Client: What surface does my nanobody cover on its target, a DUF961 domain-containing protein?

Target: MELKFVVPDMAETFGKLSYAGEGEILTEGYGRNTTVIGRSYHLYSSKQRADDIEVVVAAEAGEKDFDQDQPLKAVNPHLVAKGYEIENRGFTDYVLYVDDLVKE

Starting nanobody: EVQLVESGGGLVQAGGSLRLFCAASGFTFSDYNMSWLRQAPGKRREWVALILAGGSTYTADSVKDRFTISRDNAKNTVSLQMNSLKPEDTAIYFCARHSPSGLIFIGRGADYWGQGTQVTVSS

Computed backbone of the complex, before any changes:
Amino acid sequence: MELKFVVPDMAETFGKLSYAGEGEILTEGYGRNTTVIGRSYHLYSSKQRADDIEVVVAAEAGEKDFDQDQPLKAVNPHLVAKGYEIENRGFTDYVLYVDDLVKE
Amino acid sequence: EVQLVESGGGLVQAGGSLRLFCAASGFTFSDYNMSWLRQAPGKRREWVALILAGGSTYTADSVKDRFTISRDNAKNTVSLQMNSLKPEDTAIYFCARHSPSGLIFIGRGADYWGQGTQVTVSS
């Protein structure tokens, strides 16, 4: 069975979110048909205090520009498991996708 | 054998300009998305600019309106024009190639990069 995505309870999982910094561009596709599908951002979580979290905002929402520590709300968050291999060993990362990040 | 060779770095005064070049060989250059990354001492490598195989360009907010990426598919080169340089731009700059397919985070998803060229901006 392959899990396509999970809708997390944001309050229970992360508590309050605030802006921590700019992340990276995410692309998908092949060769000349490659497109930008999202941009990532780093957030502080009141419950995940040891490390910031990274969220990918859909490209349709545009670039986000927030002040440090701005309280934020995630729109339509969903968590996707991604598999990859390093030296023929399988690994799974979870990527948190959101439709948008808005000021709270 | 994939090779990416950066050049054009050097010492420049704040407010000055430099143009970096990357010579690519060993692969079908026109099929690949290319980027410039940079790494300052004690910092993580970060993406600076991206040019897609289809020609679209993107730049990081920290260098927006100051840096311009371009490519010449006939000469297998990627260039980075850097204007209005600041001391914060001091770093080793790397030309990077990305996989032609898949889901790629640009700053950490490069499959090849060169040895880099040092850019130092004095105040």
């Amino acid at each position: 069975m392959e899990l396509k995505f999970v809708v997390p309870d944001m309050a229970e999982t992360f508590g309050k979110l605030s802006y921590a910094g700019e992340g990276e561009i995410l692309t998908e596709g092949y060769g000349r048909n490659t497109t930008v599908i999202g941009r990532s951002y780093h957030l502080y979580s009141s419950k995940q205090r040891a490390d910031d979290i990274e969220v990918v905002v859909a490209a349709e929402a545009g670039e986000k520009d927030f002040d440090q520590d701005q309280p934020l709300k995630a729109v339509n968050p969903h968590l996707v498991a991604k598999g990859y291999e390093i030296e023929n060993r399988g690994f799974t990362d979870y990527v948190l996708y959101v439709d948008d990040l808005v000021k709270e | 054998e994939v090779q990416l060779v950066e050049s054009g770095g050097g010492l420049v005064q704040a407010g000055g300009s430099l143009r970096l070049f990357c010579a690519a060989s060993g692969f079908t250059f026109s099929d690949y998305n290319m980027s410039w990354l940079r790494q300052a001492p004690g910092k993580r490598r970060e993406w600076v600019a991206l040019i897609l195989a289809g020609g679209s360009t993107y730049t990081a907010d920290s260098v927006k309106d100051r840096f311009t990426i371009s490519r010449d598919n006939a000469k297998n080169t990627v260039s980075l024009q850097m204007n209005s340089l600041k001391p914060e731009d001091t770093a080793i700059y790397f030309c990077a190639r990305h996989s032609p397919s898949g889901l790629i985070f640009i700053g950490r998803g490069a499959d090849y990069w060169g040895q880099g060229t040092q850019v130092t901006v004095s105040s």

Consultant: Mainly the target's strand from E22 to E28 and the loop after it. The binder's CDR3 pairs with that stretch through backbone hydrogen bonds, while CDR2 rests against target I25, R32, T34 and V36. Numbering runs sequentially along each chain, without an antibody scheme. All structures and binding effects here are computed, not measured.

Client: Taking that design as the template, does G54W improve binding?

Consultant: No, it is a predicted regression. Binder G54, in CDR2, only grazes target R32, and the tryptophan variant has no reliable placement. The loop may need glycine's small size or flexibility.

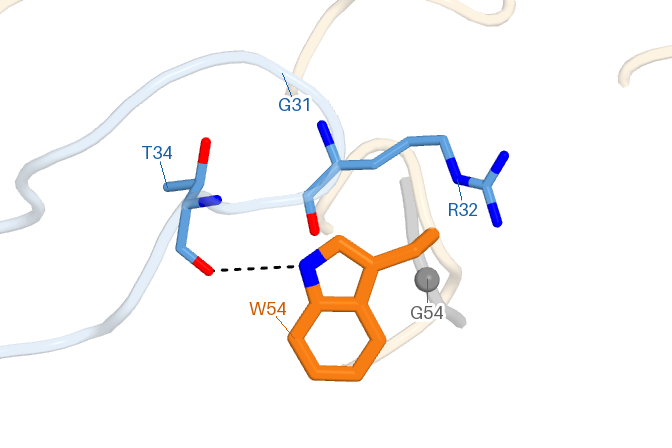
G54W near target G31, R32 and T34, with the old side chain gray, the new one orange and target residues blue. Dashes in these pictures mark polar contacts in a single prediction; the text follows the consensus of the predictions, so the two can differ.

Client: Is F105I likely to be harmful?

Consultant: Yes, harm is predicted. In CDR3, F105 lies against target L26 and V56, while isoleucine yields no dependable pose. A shorter, branched side chain probably covers this hydrophobic patch less well than a ring.

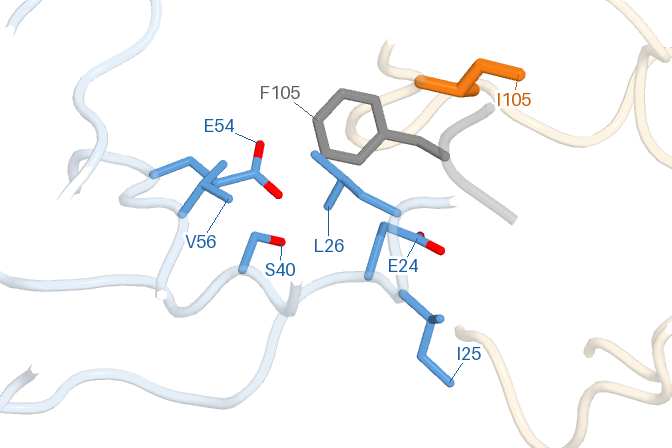
F105I beside target L26, E54 and V56.

Client: Does G102K strengthen or weaken binding?

Consultant: It is predicted to weaken it. G102 in CDR3 forms a backbone hydrogen bond with target G29. With lysine the binding mode is uncertain, perhaps because the closely paired backbones leave little room.

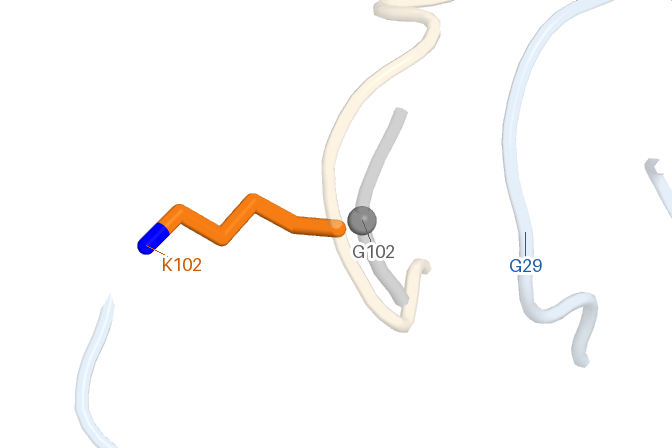
G102K beside target G29.

Client: What happens if we go with L103P?

Consultant: Predicted binding gets weaker. Binder L103 nestles against target L26, E28 and K82, and no convincing complex emerges with proline. Proline has less reach and lacks a backbone NH, so it may disturb both packing and strand shape.

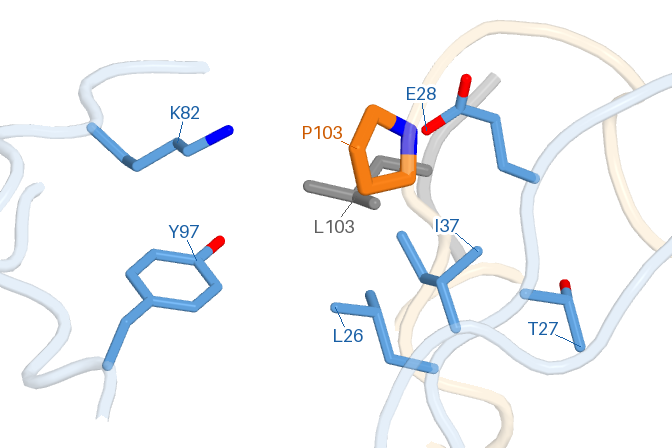
L103P among target L26, E28 and K82.

Client: Is I106L an improvement?

Consultant: No, a computed regression. Binder I106 pairs its backbone with target I25 and touches I25 and T27. Leucine is similarly hydrophobic, yet leaves the pose unresolved. Its different branching may fit poorly here.

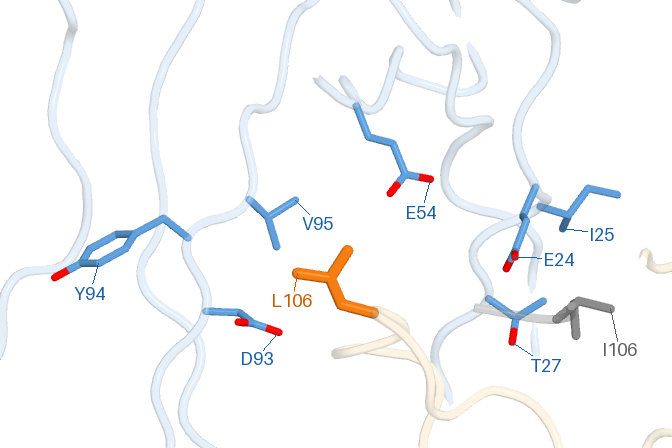
I106L laid onto the earlier design's pose, near target E24, I25 and T27.

Client: Is P100L/I104K likely to hurt?

Consultant: No, it is predicted to help, and it becomes the template. Both CDR3 positions keep their backbone pairing, 100 with target G31 and 104 with target T27, though another bond to T27 goes. L100 adds packing against target Y30, and binder I106 gains a backbone hydrogen bond to target E24. Leucine against an aromatic ring is a plausible benefit, but this trial cannot separate the swaps.

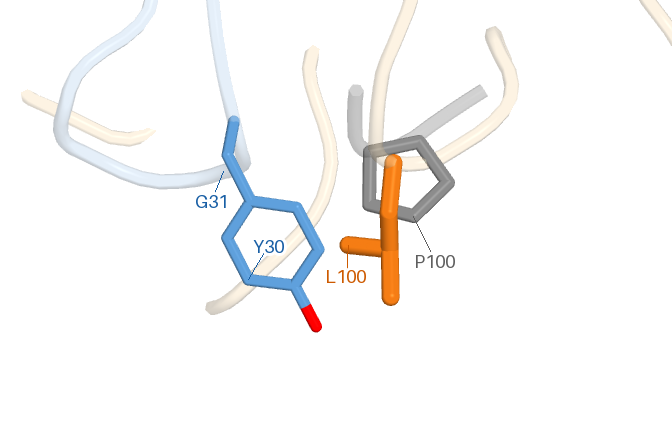
P100L beside target Y30 and G31.

Client: On that template, does F105R strengthen or weaken binding?

Consultant: It is predicted to weaken it greatly. The binder's ring here contacts target L26, V56 and Y84, whereas arginine gives no trustworthy pose. As with isoleucine, losing the broad aromatic face probably matters, and burying a charge could add to the cost.

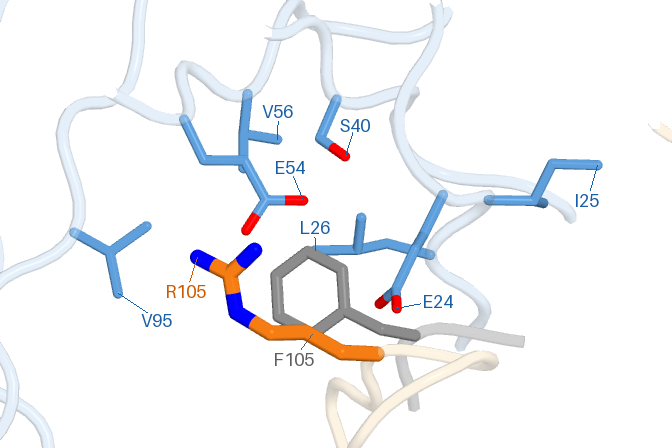
F105R near target L26, V56 and V95.

Client: What happens with L103H?

Consultant: Modelled binding gets much weaker. Leucine's fit against target L26, E28 and K82 gives way to an uncertain complex. Glutamate and lysine have nonpolar stems, which may suit leucine better than a polar ring.

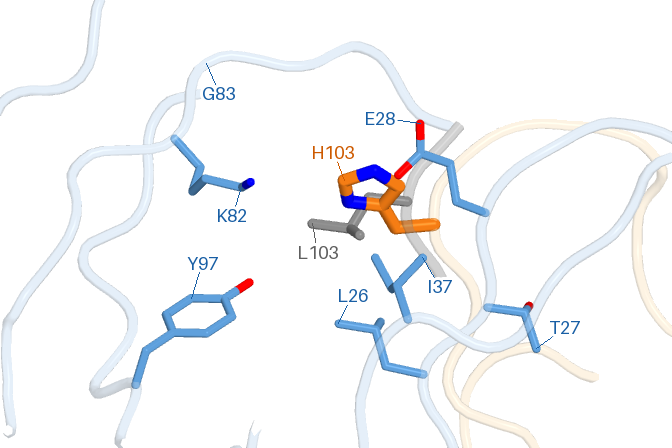
L103H among target L26, E28, I37 and K82.

Client: Does G109Q/D111T improve binding?

Consultant: No, a large regression is predicted. In CDR3, G109 brushes target E85 and D111 makes a backbone hydrogen bond to target N88. The variant cannot be placed reliably, and those sparse contacts don't reveal which swap is responsible.

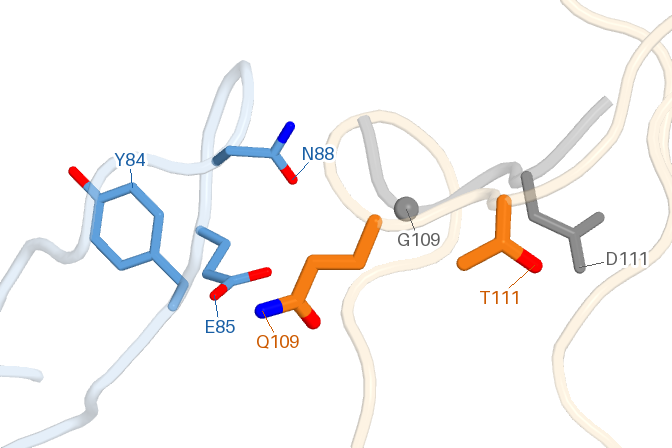
G109Q/D111T near target Y84, E85 and N88.

Client: Is L52Q/A110H likely to be harmful?

Consultant: Yes, the predicted harm is large. L52 in CDR2 leans on target T34, while A110 in CDR3 skims target E87 and N88. No clear pose remains. Either added polarity at 52 or added bulk at 110 could be the cause.

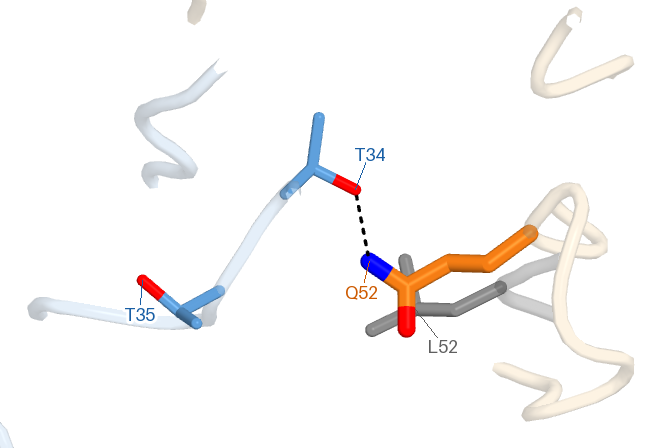
L52Q beside target T34 and T35.

Client: Would L100P/G107A strengthen or weaken binding?

Consultant: It is expected to weaken it sharply, leaving the pose undefined. Proline removes the leucine that meets target Y30, and alanine adds a methyl where binder G107 bonds through its backbone to target E24. The starting design docks with P100, which casts suspicion on G107A without isolating it.

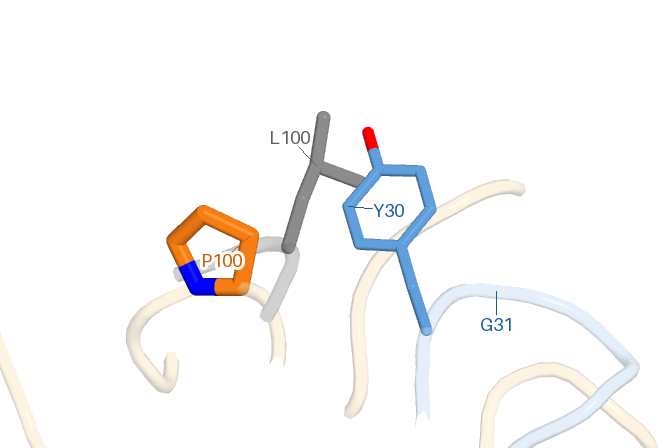
L100P beside target Y30 and G31.

Client: What if we go with A53P?

Consultant: Computed binding gets far weaker. A53 in CDR2 touches target R32 and makes a backbone hydrogen bond to it. The proline variant finds no settled position, possibly because its ring distorts the backbone that makes this bond.

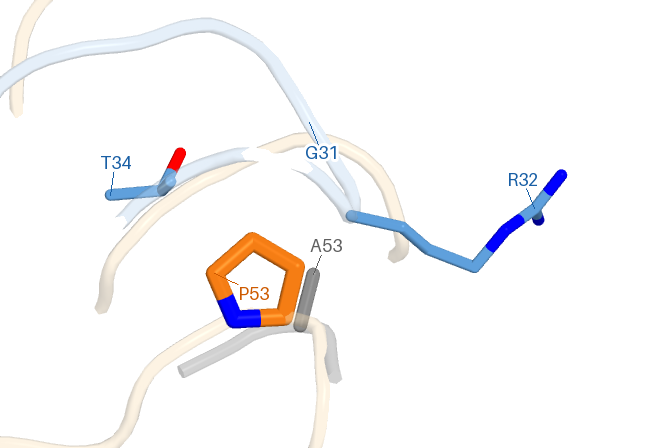
A53P near target G31, R32 and T34.

Client: Does Y58F represent an improvement?

Consultant: No, a predicted regression. Either ring at this CDR2 position sits against target I25 and V36. The hydroxyl seems useful, but the contacts don't explain why.

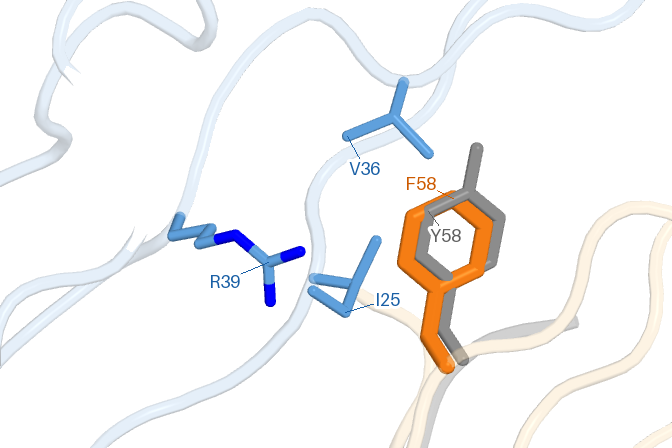
Y58F beside target I25, V36 and R39.

Client: Is I106A likely to hurt?

Consultant: No, a benefit is predicted, and this becomes the template. Binder A106 keeps the backbone bonds to target E24 and I25 and still touches I25, giving up contact with T27. Elsewhere, binder D61 gains a salt bridge to target R39, and binder K104 another bond to T27. Binder F105 trades target Y84 for E54, and binder W47 loses a hydrogen bond to target G23. Given leucine's result, a small side chain may let the strands settle together more easily.

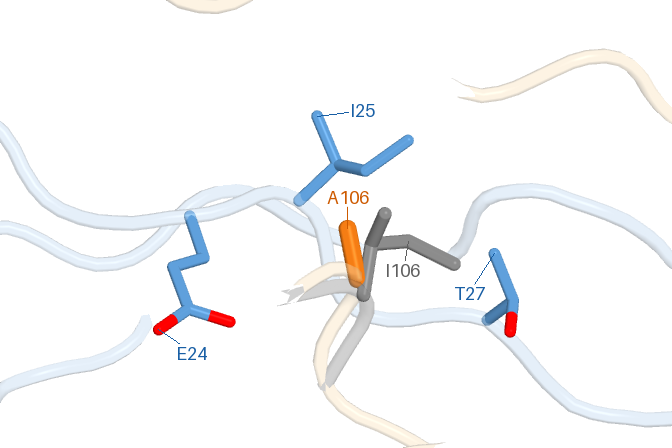
I106A beside target E24, I25 and T27.

Client: Does G102R strengthen or weaken that template's binding?

Consultant: It is predicted to weaken it severely. Glycine pairs with the backbone of target G29, while arginine gives no credible arrangement. This echoes lysine and suggests that long, positive side chains don't fit here.

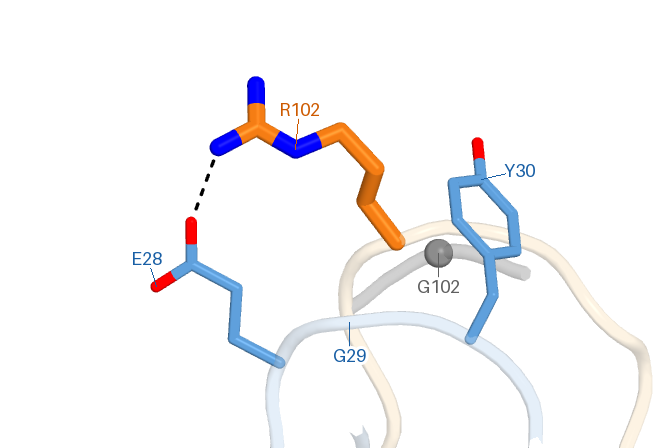
G102R near target E28, G29 and Y30.

Client: What happens with L103N/A110L?

Consultant: Predicted binding drops steeply, with no reliable pose. Polar asparagine replaces the leucine lying against target L26, E28 and K82, and binder position 110 grows beside target E87 and N88. The result fits the other swaps at 103, though either change could contribute.

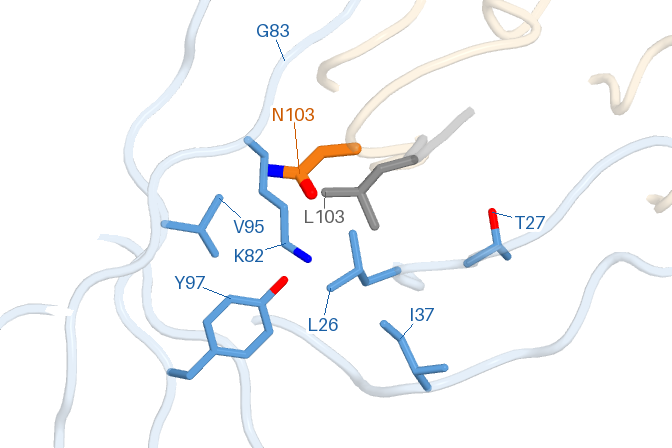
L103N among target L26, I37 and K82.

Client: Is L52F/L100T an improvement?

Consultant: No, a large computed regression. The binder's leucines meet target T34 and Y30 respectively, and the variant's placement is unclear. Phenylalanine may be too bulky, or threonine too short and polar.

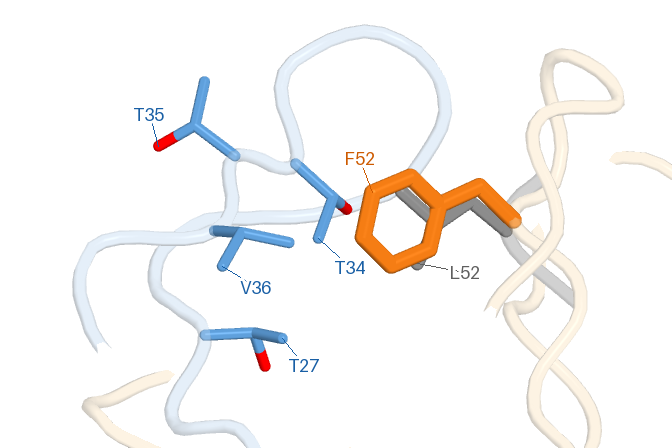
L52F near target T27, T34 and V36.

Client: Is G109D likely to be harmful?

Consultant: No, it is predicted to be strongly beneficial, and it becomes the template. Where glycine hardly reaches target E85, aspartate forms a salt bridge with target K82, which plausibly anchors this end of CDR3. Binder F105 also trades target E54 for K82, while binder T59 and S62 gain hydrogen bonds to target R39 and E22 respectively.

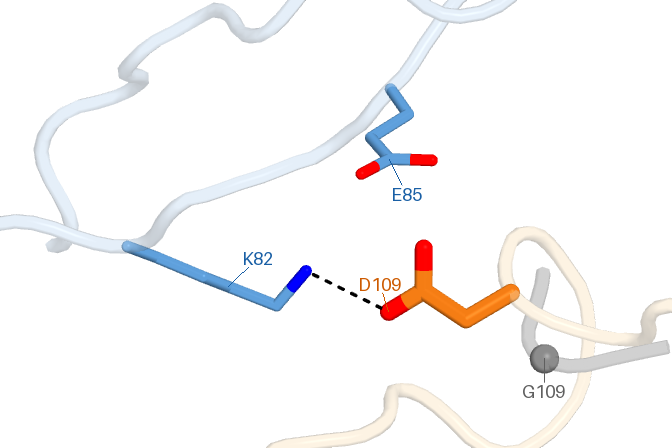
G109D beside target K82 and E85.

Client: Which variant ranks highest overall?

Consultant: The one carrying P100L/I104K/I106A/G109D: EVQLVESGGGLVQAGGSLRLFCAASGFTFSDYNMSWLRQAPGKRREWVALILAGGSTYTADSVKDRFTISRDNAKNTVSLQMNSLKPEDTAIYFCARHSLSGLKFAGRDADYWGQGTQVTVSS

Its predicted binding is far better than the starting design's, with moderate confidence in the modelled interface.

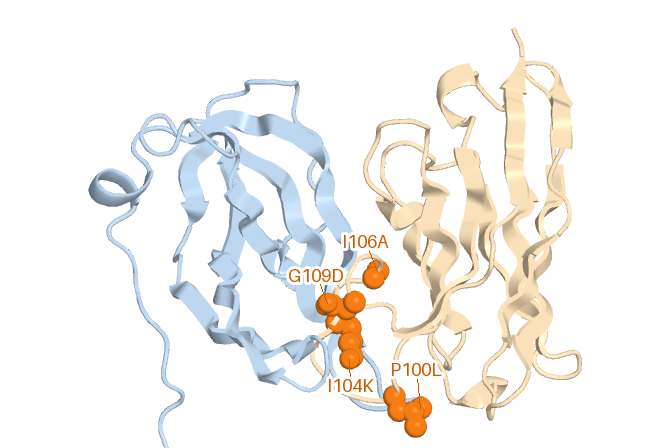
The whole final complex, with the target pale blue, the binder pale orange and side chains that differ from the start as orange spheres.

Client: So what does this target want from a binder?

Consultant: The predictions favor a CDR3 that pairs its backbone along target E24 to G31. On the binder, that goes with glycine at 102, leucine at 103 and phenylalanine at 105 around target L26, and a small alanine at 106. Complementary charges follow, with binder R108 meeting target E24 and E54, and binder D109 meeting target K82. Binder L100 and K104 are favored as a pair. In CDR2, the predictions prefer A53 and G54 beside target R32, and tyrosine at 58 over target I25 and V36.

They argue against proline at binder positions 53 and 103, bulk at 54, 102 and 106, polar replacements at 103, and losing the ring at 105. Binder L52, G107, A110 and D111 also seem worth keeping, though that evidence comes only from paired swaps.